# A two-helix minibinder for a bacterial polyketide cyclase family protein

The target, a bacterial protein of the polyketide cyclase / dehydrase and lipid transport family: MSCYNSVIVPAAIDDVWNEIRNFHRLDWGRPFITSVKAVGGLPGDCVGAKRVLNGAFEETLLDLDDANYSMQYSIDDGPEPVSQSSVSNYLGQIQLLPVTSDNTTFAQWMSEYTADDPQLVADFCNPIYAALLEALRDHFTAA

The starting binder, 64 residues long: QSALSEERKRRRLKRAARFYRRMRRRAGDGEIDEDDLEEMFRHFYHFFFGDDEEYEEEFKRRLR

Predicted structure:
């Protein structure tokens, strides 16, 4: 089962990437991300870095590819329906691609997982990812 | 921009209402534990609307 969401960010890809590439910094996710706790001592650009978002979503950085503007992570635990008892192998990926015609950025947020109730997980997660991508776009928009 | 902000808020409210009603029905059928429903909804709602307990109670009343 999978989730997919995308947005156009009105900024050049290197600017967007530099804003999101630190796993421990989600200033761009406000107002939806209200806290980020770095755990385990690794920096946010180091594979293995762990974070807790909003006191509830425990995640680990699995890959950071600066050359291709790709970040992959896992959800290790969270509230229902994304708890470790309800989902397994929950993998997320943010991928940026340049829109060369106007020097903007196509940002996509994807996930795949195995779950007891796969549609429930999608119904929960897709609106969240859509909101976070909206926040990313708004972060680069004069508002 | 105020009109766009209200439209976004209205869409989020509609999504929250549909999510809650679907899960409430499944809890009534015994498919979802009631404590799990409340946990899911709390985190879902808080994500979109923060910790406004008064607004959350108003929303629940509108679902009746």
């Amino acid at each position: 089962m999978s989730c997919y969401n995308s947005v156009i960010v009105p900024a050049a890809i290197d600017d967007v990437w530099n804003e999101i590439r630190n796993f421990h910094r989600l200033d761009w996710g406000r107002p939806f991300i209200t806290s980020v706790k770095a755990v385990g001592g690794l920096p946010g650009d180091c594979v293995g870095a762990k974070r807790v978002l909003n006191g509830a979503f425990e995640e680990t950085l699995l890959d950071l590819d600066d050359a291709n503007y790709s970040m992959q992570y896992s959800i290790d635990d969270g509230p229902e329906p994304v708890s470790q008892s309800s989902v397994s192998n929950y993998l997320g990926q943010i991928q940026l691609l340049p829109v060369t015609s106007d020097n903007t950025t196509f940002a996509q947020w994807m996930s795949e997982y195995t779950a007891d109730d796969p549609q429930l997980v999608a119904d929960f997660c897709n609106p969240i990812y859509a909101a976070l991508l909206e926040a990313l776009r708004d972060h680069f928009t004069a508002a | 921009q105020s009109a766009l902000s209200e439209e976004r808020k209205r869409r989020r409210l509609k999504r929250a209402a549909r999510f809650y009603r679907r899960m409430r029905r499944r809890a009534g059928d015994g498919e979802i534990d009631e404590d799990d429903l409340e946990e899911m909804f709390r985190h879902f709602y808080h994500f979109f609307f923060g910790d406004d307990e008064e607004y959350e109670e108003e929303f629940k009343r509108r679902l009746r």

The site centres on a target helix that presents L120, F124, P127, I128, A131 and L132. Loops carrying F32, P79 and P81 extend this nonpolar surface, and the acidic residues E80, D117, D123, E134 and D138 lie around it. The binder's first helix runs along the target helix, while its second also reaches the target's P79 loop.

All structures and outcomes here are computed predictions, untested by experiment. Each variant is made from, and compared with, the best design so far, called the parent. Mutations are always in the binder.

## Along the target helix

Is predicted binding preserved in the M23V, F49L variant? No, it is reduced. In the binder's first helix, V23 still rests against target L120, as methionine did. Position 49, in the second helix, has no steady target contact with either side chain. Elsewhere, binder F44 and F47 gain contacts, but F48 loses target I128 and A131, and binder R12 loses its salt bridge to target E134. This pair alone cannot show which mutation is responsible, and neither is kept.

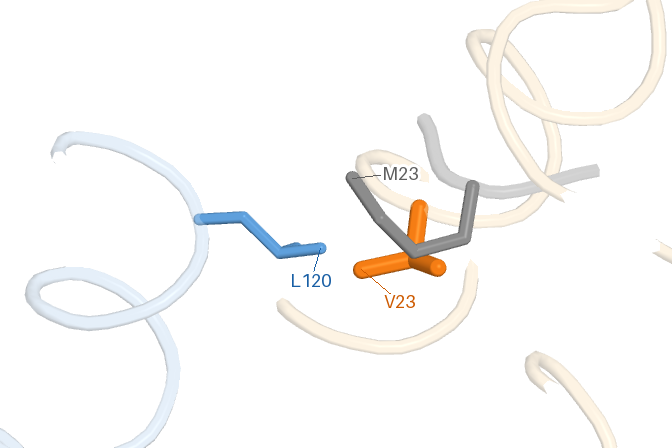
M23V beside target L120, with the old side chain in gray, the new one in orange and the target in blue. The close-ups each come from a single predicted structure, whose polar contacts are dashed; the description keeps to bonds found in a majority of the models.

What happens to affinity when R15M and F19N are introduced into the first helix? Predicted affinity falls, and the variant cannot be placed confidently on the target. In the parent, R15 grazes target P127 and F19 lies against target F124. Trading an aromatic ring for a small polar amide plausibly costs nonpolar packing, though R15M may contribute too.

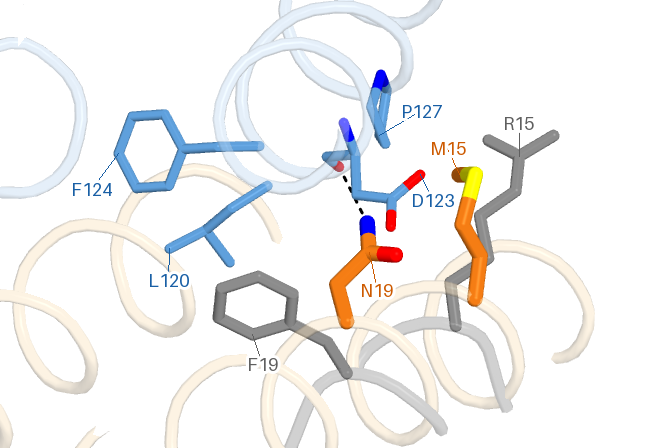
R15M and F19N with target L120, D123, F124 and P127.

Does R8H hurt binding? Yes, it is predicted to. Early in the first helix, the parent's R8 forms salt bridges with target E134 and D138, while sitting near the like charge of target R137. Histidine is shorter and mostly neutral, and its ring may fit poorly here, but the variant has no reliable pose in which to check this.

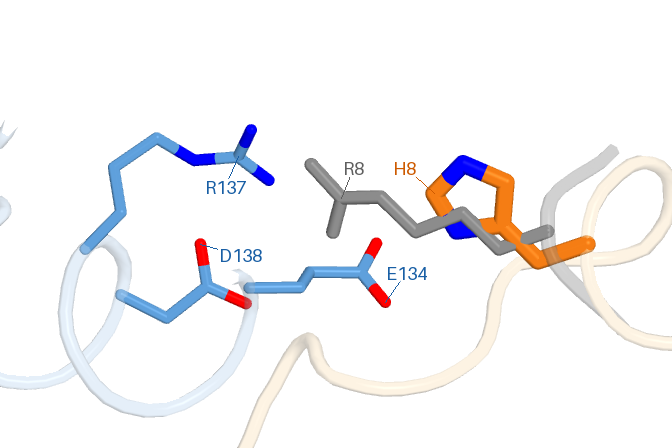
R8H with target E134, R137 and D138.

## The second helix and its surroundings

Should the D36K variant be considered a downgrade from the parent? No, it is a predicted upgrade. Binder D36, in the second helix, holds a negative charge against target E80. Lysine keeps the contact and turns a likely repulsion into a salt bridge, which probably explains the gain. Binder E39 also picks up target E80, and binder M40 reaches target F124. D36K is carried forward.

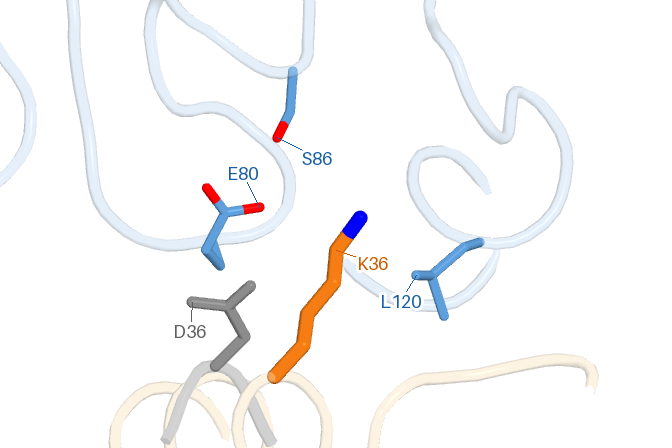
D36K with target E80, S86 and L120.

If F44L is made, is the result a stronger or weaker binder? Weaker, by prediction. Binder F44 sits in the middle of the site against target F124 and P127. Leucine keeps the first but exchanges the second for target I128, which binder F48 no longer touches. The salt bridge from binder R12 to target E134 also goes. A broad ring seems to cover this surface better than a smaller, branched side chain.

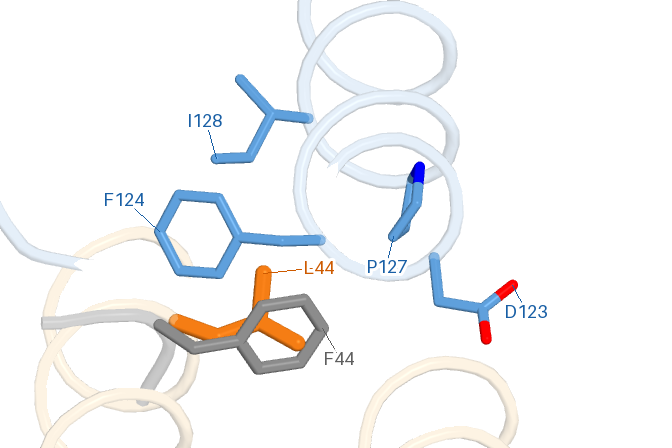
F44L with target D123, F124, P127 and I128.

Is the H43Q, F47A variant worth synthesizing for tighter binding? No, it is expected to bind far worse, and no convincing complex emerges. In the parent, H43 touches target P79, and F47 nestles among target F32, I128 and L132. Alanine would leave much of that nonpolar space empty, although the two mutations are not separated here.

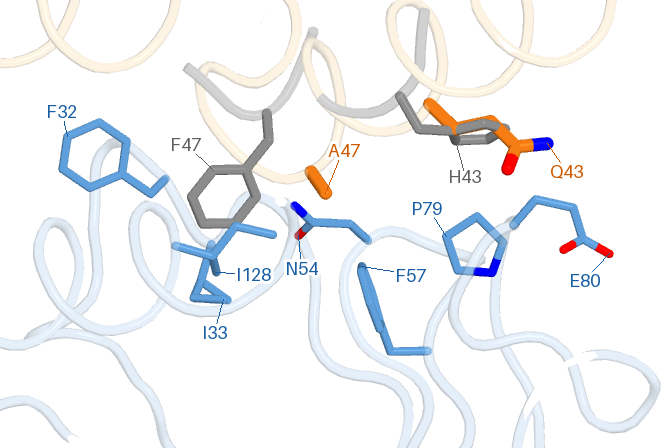
H43Q and F47A with target F32, I33, N54, F57, P79, E80 and I128.

## Positions away from the contact surface

Is binding preserved in the S2L variant? Yes, predicted binding is essentially preserved. Position 2 lies at the start of the binder's first helix, where neither serine nor leucine makes lasting contact with the target. The parent stays as it is.

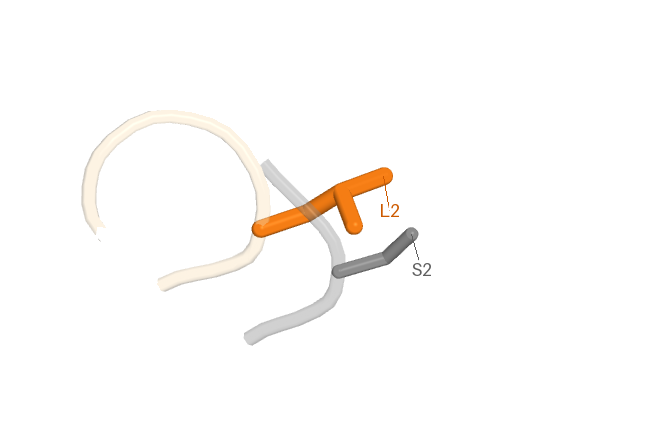
S2L, with no target residue close enough to draw.

What happens to affinity when E38F is introduced? Computed affinity falls sharply, and the binder's placement becomes uncertain. Binder E38, in the second helix, has no steady target partner, so contacts do not explain the loss. Replacing a charge with a large nonpolar ring might disturb the binder's own structure.

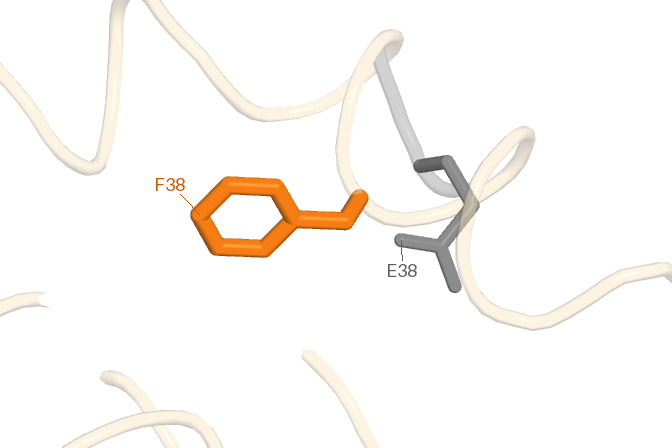
E38F, with no target residue near enough to show.

## The nonpolar centre and its flanks

Do E39R and F44I together hurt binding? Yes, badly, in the prediction, which finds no dependable pose. The parent's E39 touches target E80, and its F44 covers target F124 and P127. Arginine might seem a good partner for an acid, but it arrives with isoleucine, which lacks the ring and is less comfortable in a helix. Their separate effects are unknown.

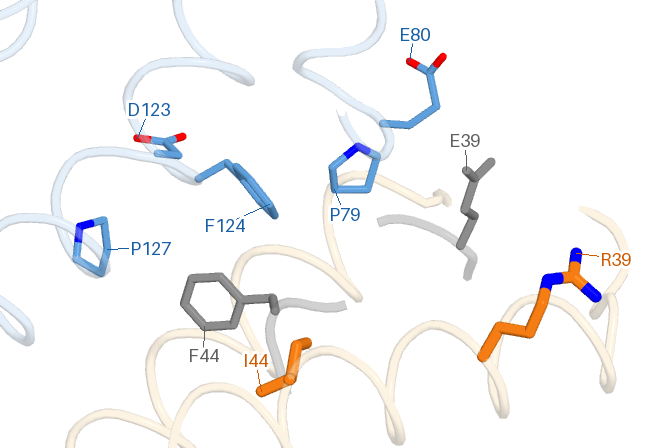
E39R and F44I with target P79, E80, D123, F124 and P127.

Should the E39N, F44K variant count as a downgrade? Yes, a large predicted downgrade, again without a trustworthy pose. The same contacts are at stake. Asparagine shortens the side chain beside target E80, while lysine would bring a charge onto nonpolar target F124 and P127. Burying that charge is a plausible cost, though E39N may share the blame.

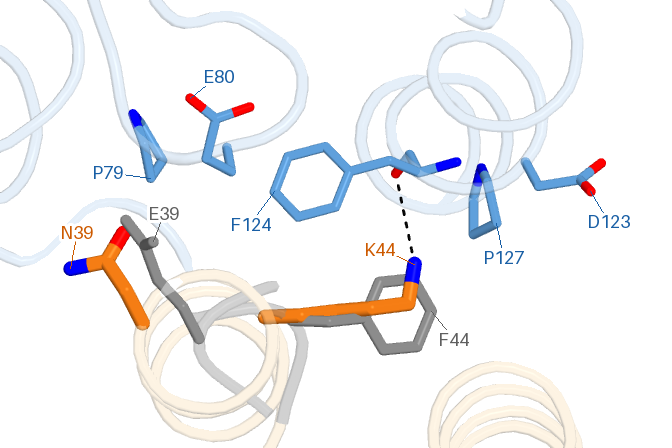
E39N and F44K with target P79, E80, D123, F124 and P127.

Would F47E give a stronger or weaker binder? A much weaker one is predicted, with no well-defined position on the target. This time binder F47 changes alone. Its target neighbours F32, I128 and L132 offer nothing to compensate a carboxylate for leaving water, so the variant probably pays for both the lost ring and the added charge.

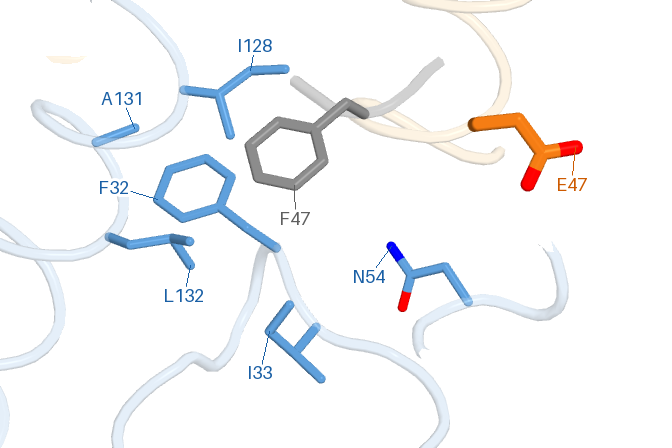
F47E laid onto the parent's pose, with target F32, I33, N54, I128, A131 and L132.

Is M23A worth making if the goal is tighter binding? No, it is predicted to bind worse. Binder M23 lies against target L120, which alanine only brushes, and binder E39 loses its contact with target E80. Methionine's reach appears useful at this end of the patch.

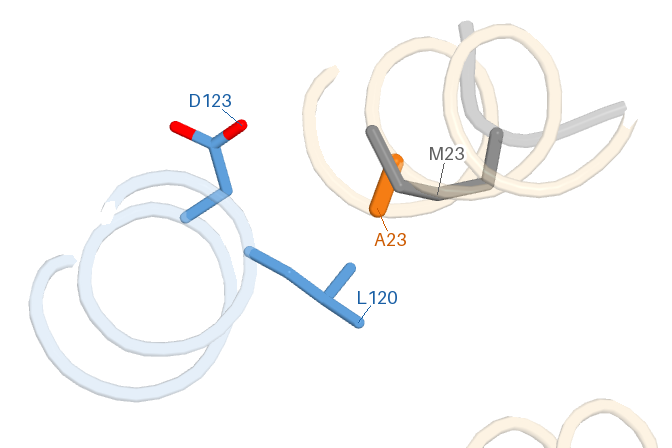
M23A with target L120 and D123.

## Around the target's E80 loop

Is binding preserved in the R26F, K36R variant? No, modelled binding is greatly reduced, and the complex is no longer predicted with confidence. The parent's R26, in the first helix, forms a salt bridge with target D117, and its K36 forms one with target E80. Phenylalanine cannot make the former, while arginine keeps the charge for the latter but changes its geometry. Either mutation, or both, could be responsible.

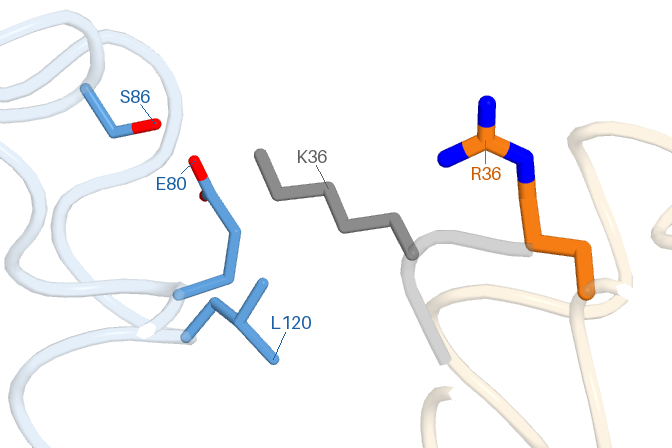
K36R laid onto the parent's pose, with target E80, S86 and L120.

What happens to affinity when S2L and H43N are introduced? Predicted affinity rises. Binder N43 keeps histidine's contact with target P79, adds target F124 and forms a hydrogen bond to the backbone of target E80. The first helix adjusts too: R15 gains packing against target A131 and R22 against target D123. Some contacts go, including the salt bridge from binder R12 to target E134.

Binder L2 still has no steady target contact, and S2L alone makes little difference to this same parent. The gain therefore probably comes from H43N, whose compact amide suits the loop's backbone. Both mutations are carried forward.

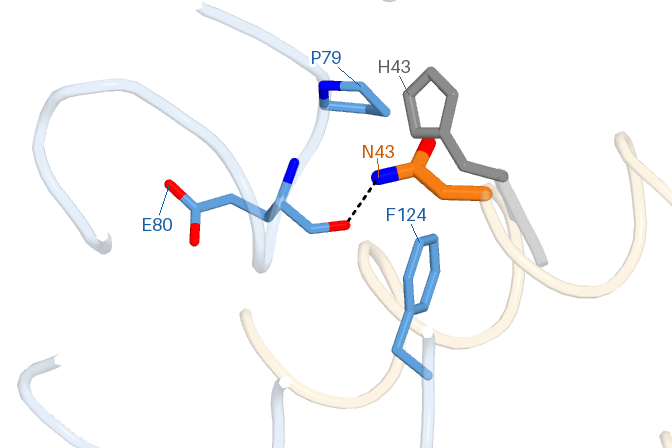
H43N with target P79, E80 and F124.

## The rim of the interface and beyond

Does R15N hurt binding? Yes, it lowers predicted binding. In the current parent, R15 stretches across target P127 and A131 and forms a salt bridge with target E134. Asparagine retains only the proline contact, and binder R8 now sits near the like charge of target R137. Arginine apparently serves twice here, packing with its long stem and pairing with its charged tip.

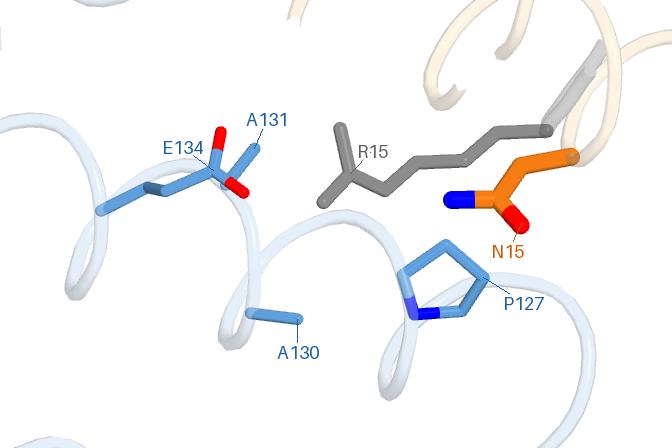
R15N with target P127, A130, A131 and E134.

Is the R8S variant a downgrade from the parent? No, it is computed to be an upgrade. Binder R8 gives up its salt bridge with target D138, and serine only skims target F32. These contacts do not account for the improvement, a reminder that a modelled salt bridge is not always worth keeping. R8S joins the parent.

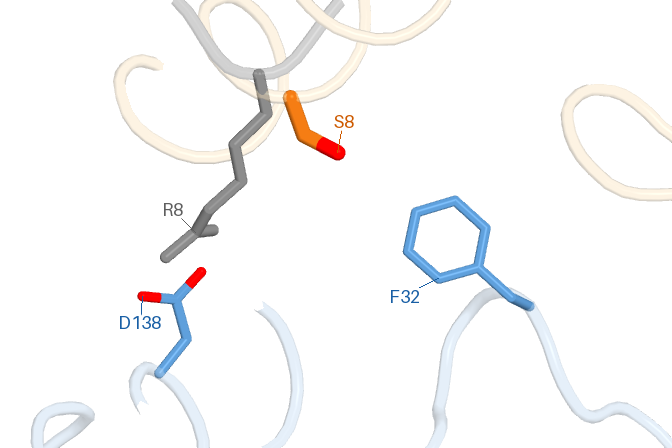
R8S with target F32 and D138.

If F49L is made on its own, is the binder stronger or weaker? Much weaker, according to the prediction. Neither side chain at binder position 49 steadily touches the target, so the contacts offer no explanation. The ring may support the binder's fold and help position its neighbours F47 and F48.

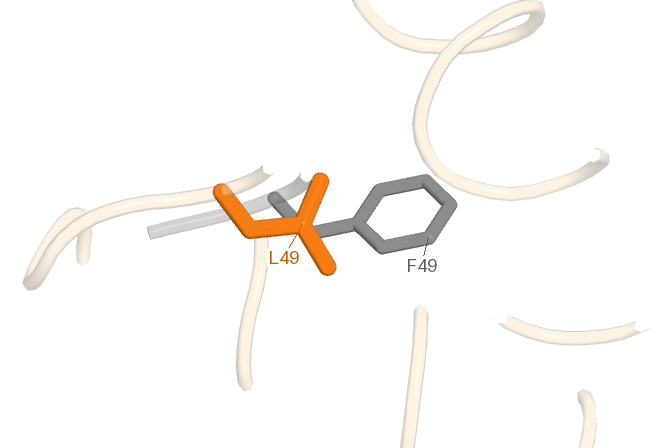
F49L, with no target residue within drawing range.

Is the E39H variant worth synthesizing for tighter binding? No, it is expected to bind worse. Histidine touches target E80 just as binder E39 does, leaving the cause unclear. Removing an acid near this target residue evidently does not guarantee a gain.

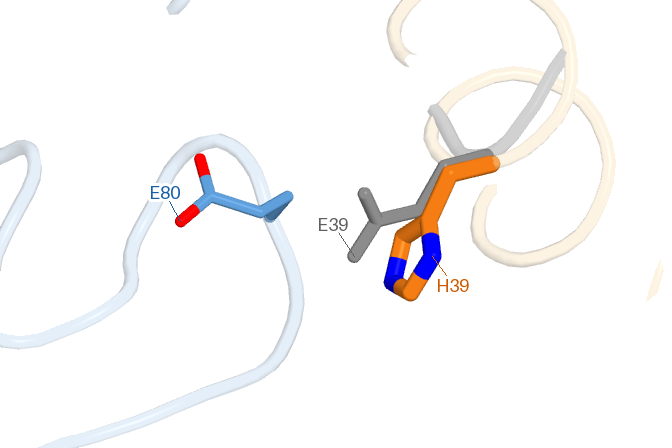
E39H with target E80.

Is binding preserved in the S8Q variant? No, predicted binding drops steeply. Binder S8 has a faint contact with target F32, and glutamine has no steady contact at all, which seems too little to explain so large a loss. Together with the histidine and arginine results, this suggests that a small side chain suits position 8.

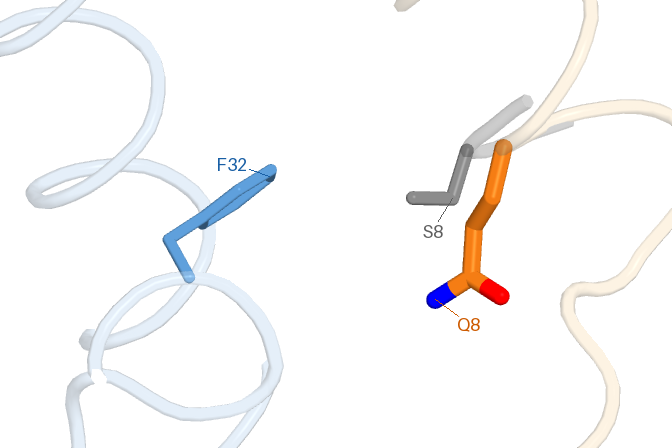
S8Q with target F32.

## The whole interface

The best design overall carries S2L, R8S, D36K and H43N: QLALSEESKRRRLKRAARFYRRMRRRAGDGEIDEDKLEEMFRNFYHFFFGDDEEYEEEFKRRLR

It is predicted to bind far better than the starting design, and its interface is modelled with moderate confidence.

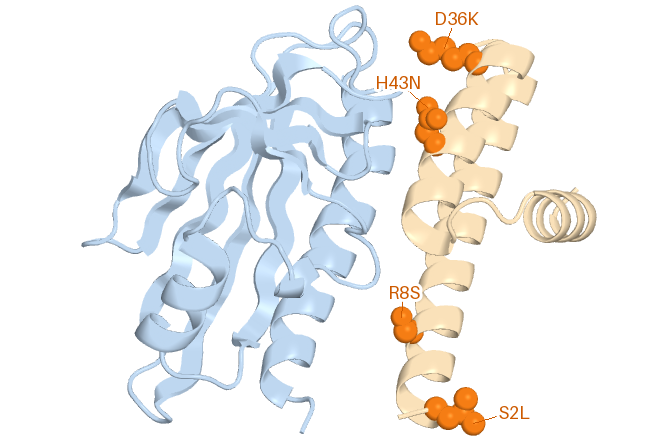
The final complex, with the target in pale blue, the binder in pale orange and the side chains that differ from the start as orange spheres.

The predictions favor a centre of large nonpolar side chains. Binder F44 covers target F124 and P127, and binder F47 fits among target F32, I128 and L132. Binder F19, M40 and F48 extend this packing, and M23 supplies the length to reach target L120. Beside them, a small amide at binder position 43 can hydrogen-bond to the backbone of target E80.

Around that centre, the predictions favor well-placed positive charges. Binder R11 and R15 pair with target E134, binder R22 with target D123, and binder R26 with target D117. Lysine is preferred to aspartate at binder position 36, although its salt bridge to target E80 is not among the final design's steady contacts. Binder position 8 is the exception, doing best with serine among the residues tried.

The changes to avoid, on these predictions, are shrinking binder M23 or F44, putting a charge into the aromatic centre, and replacing R15 with a short neutral residue. They also favor keeping binder E39 over histidine, and leaving binder E38 and F49 in place even though neither steadily touches the target.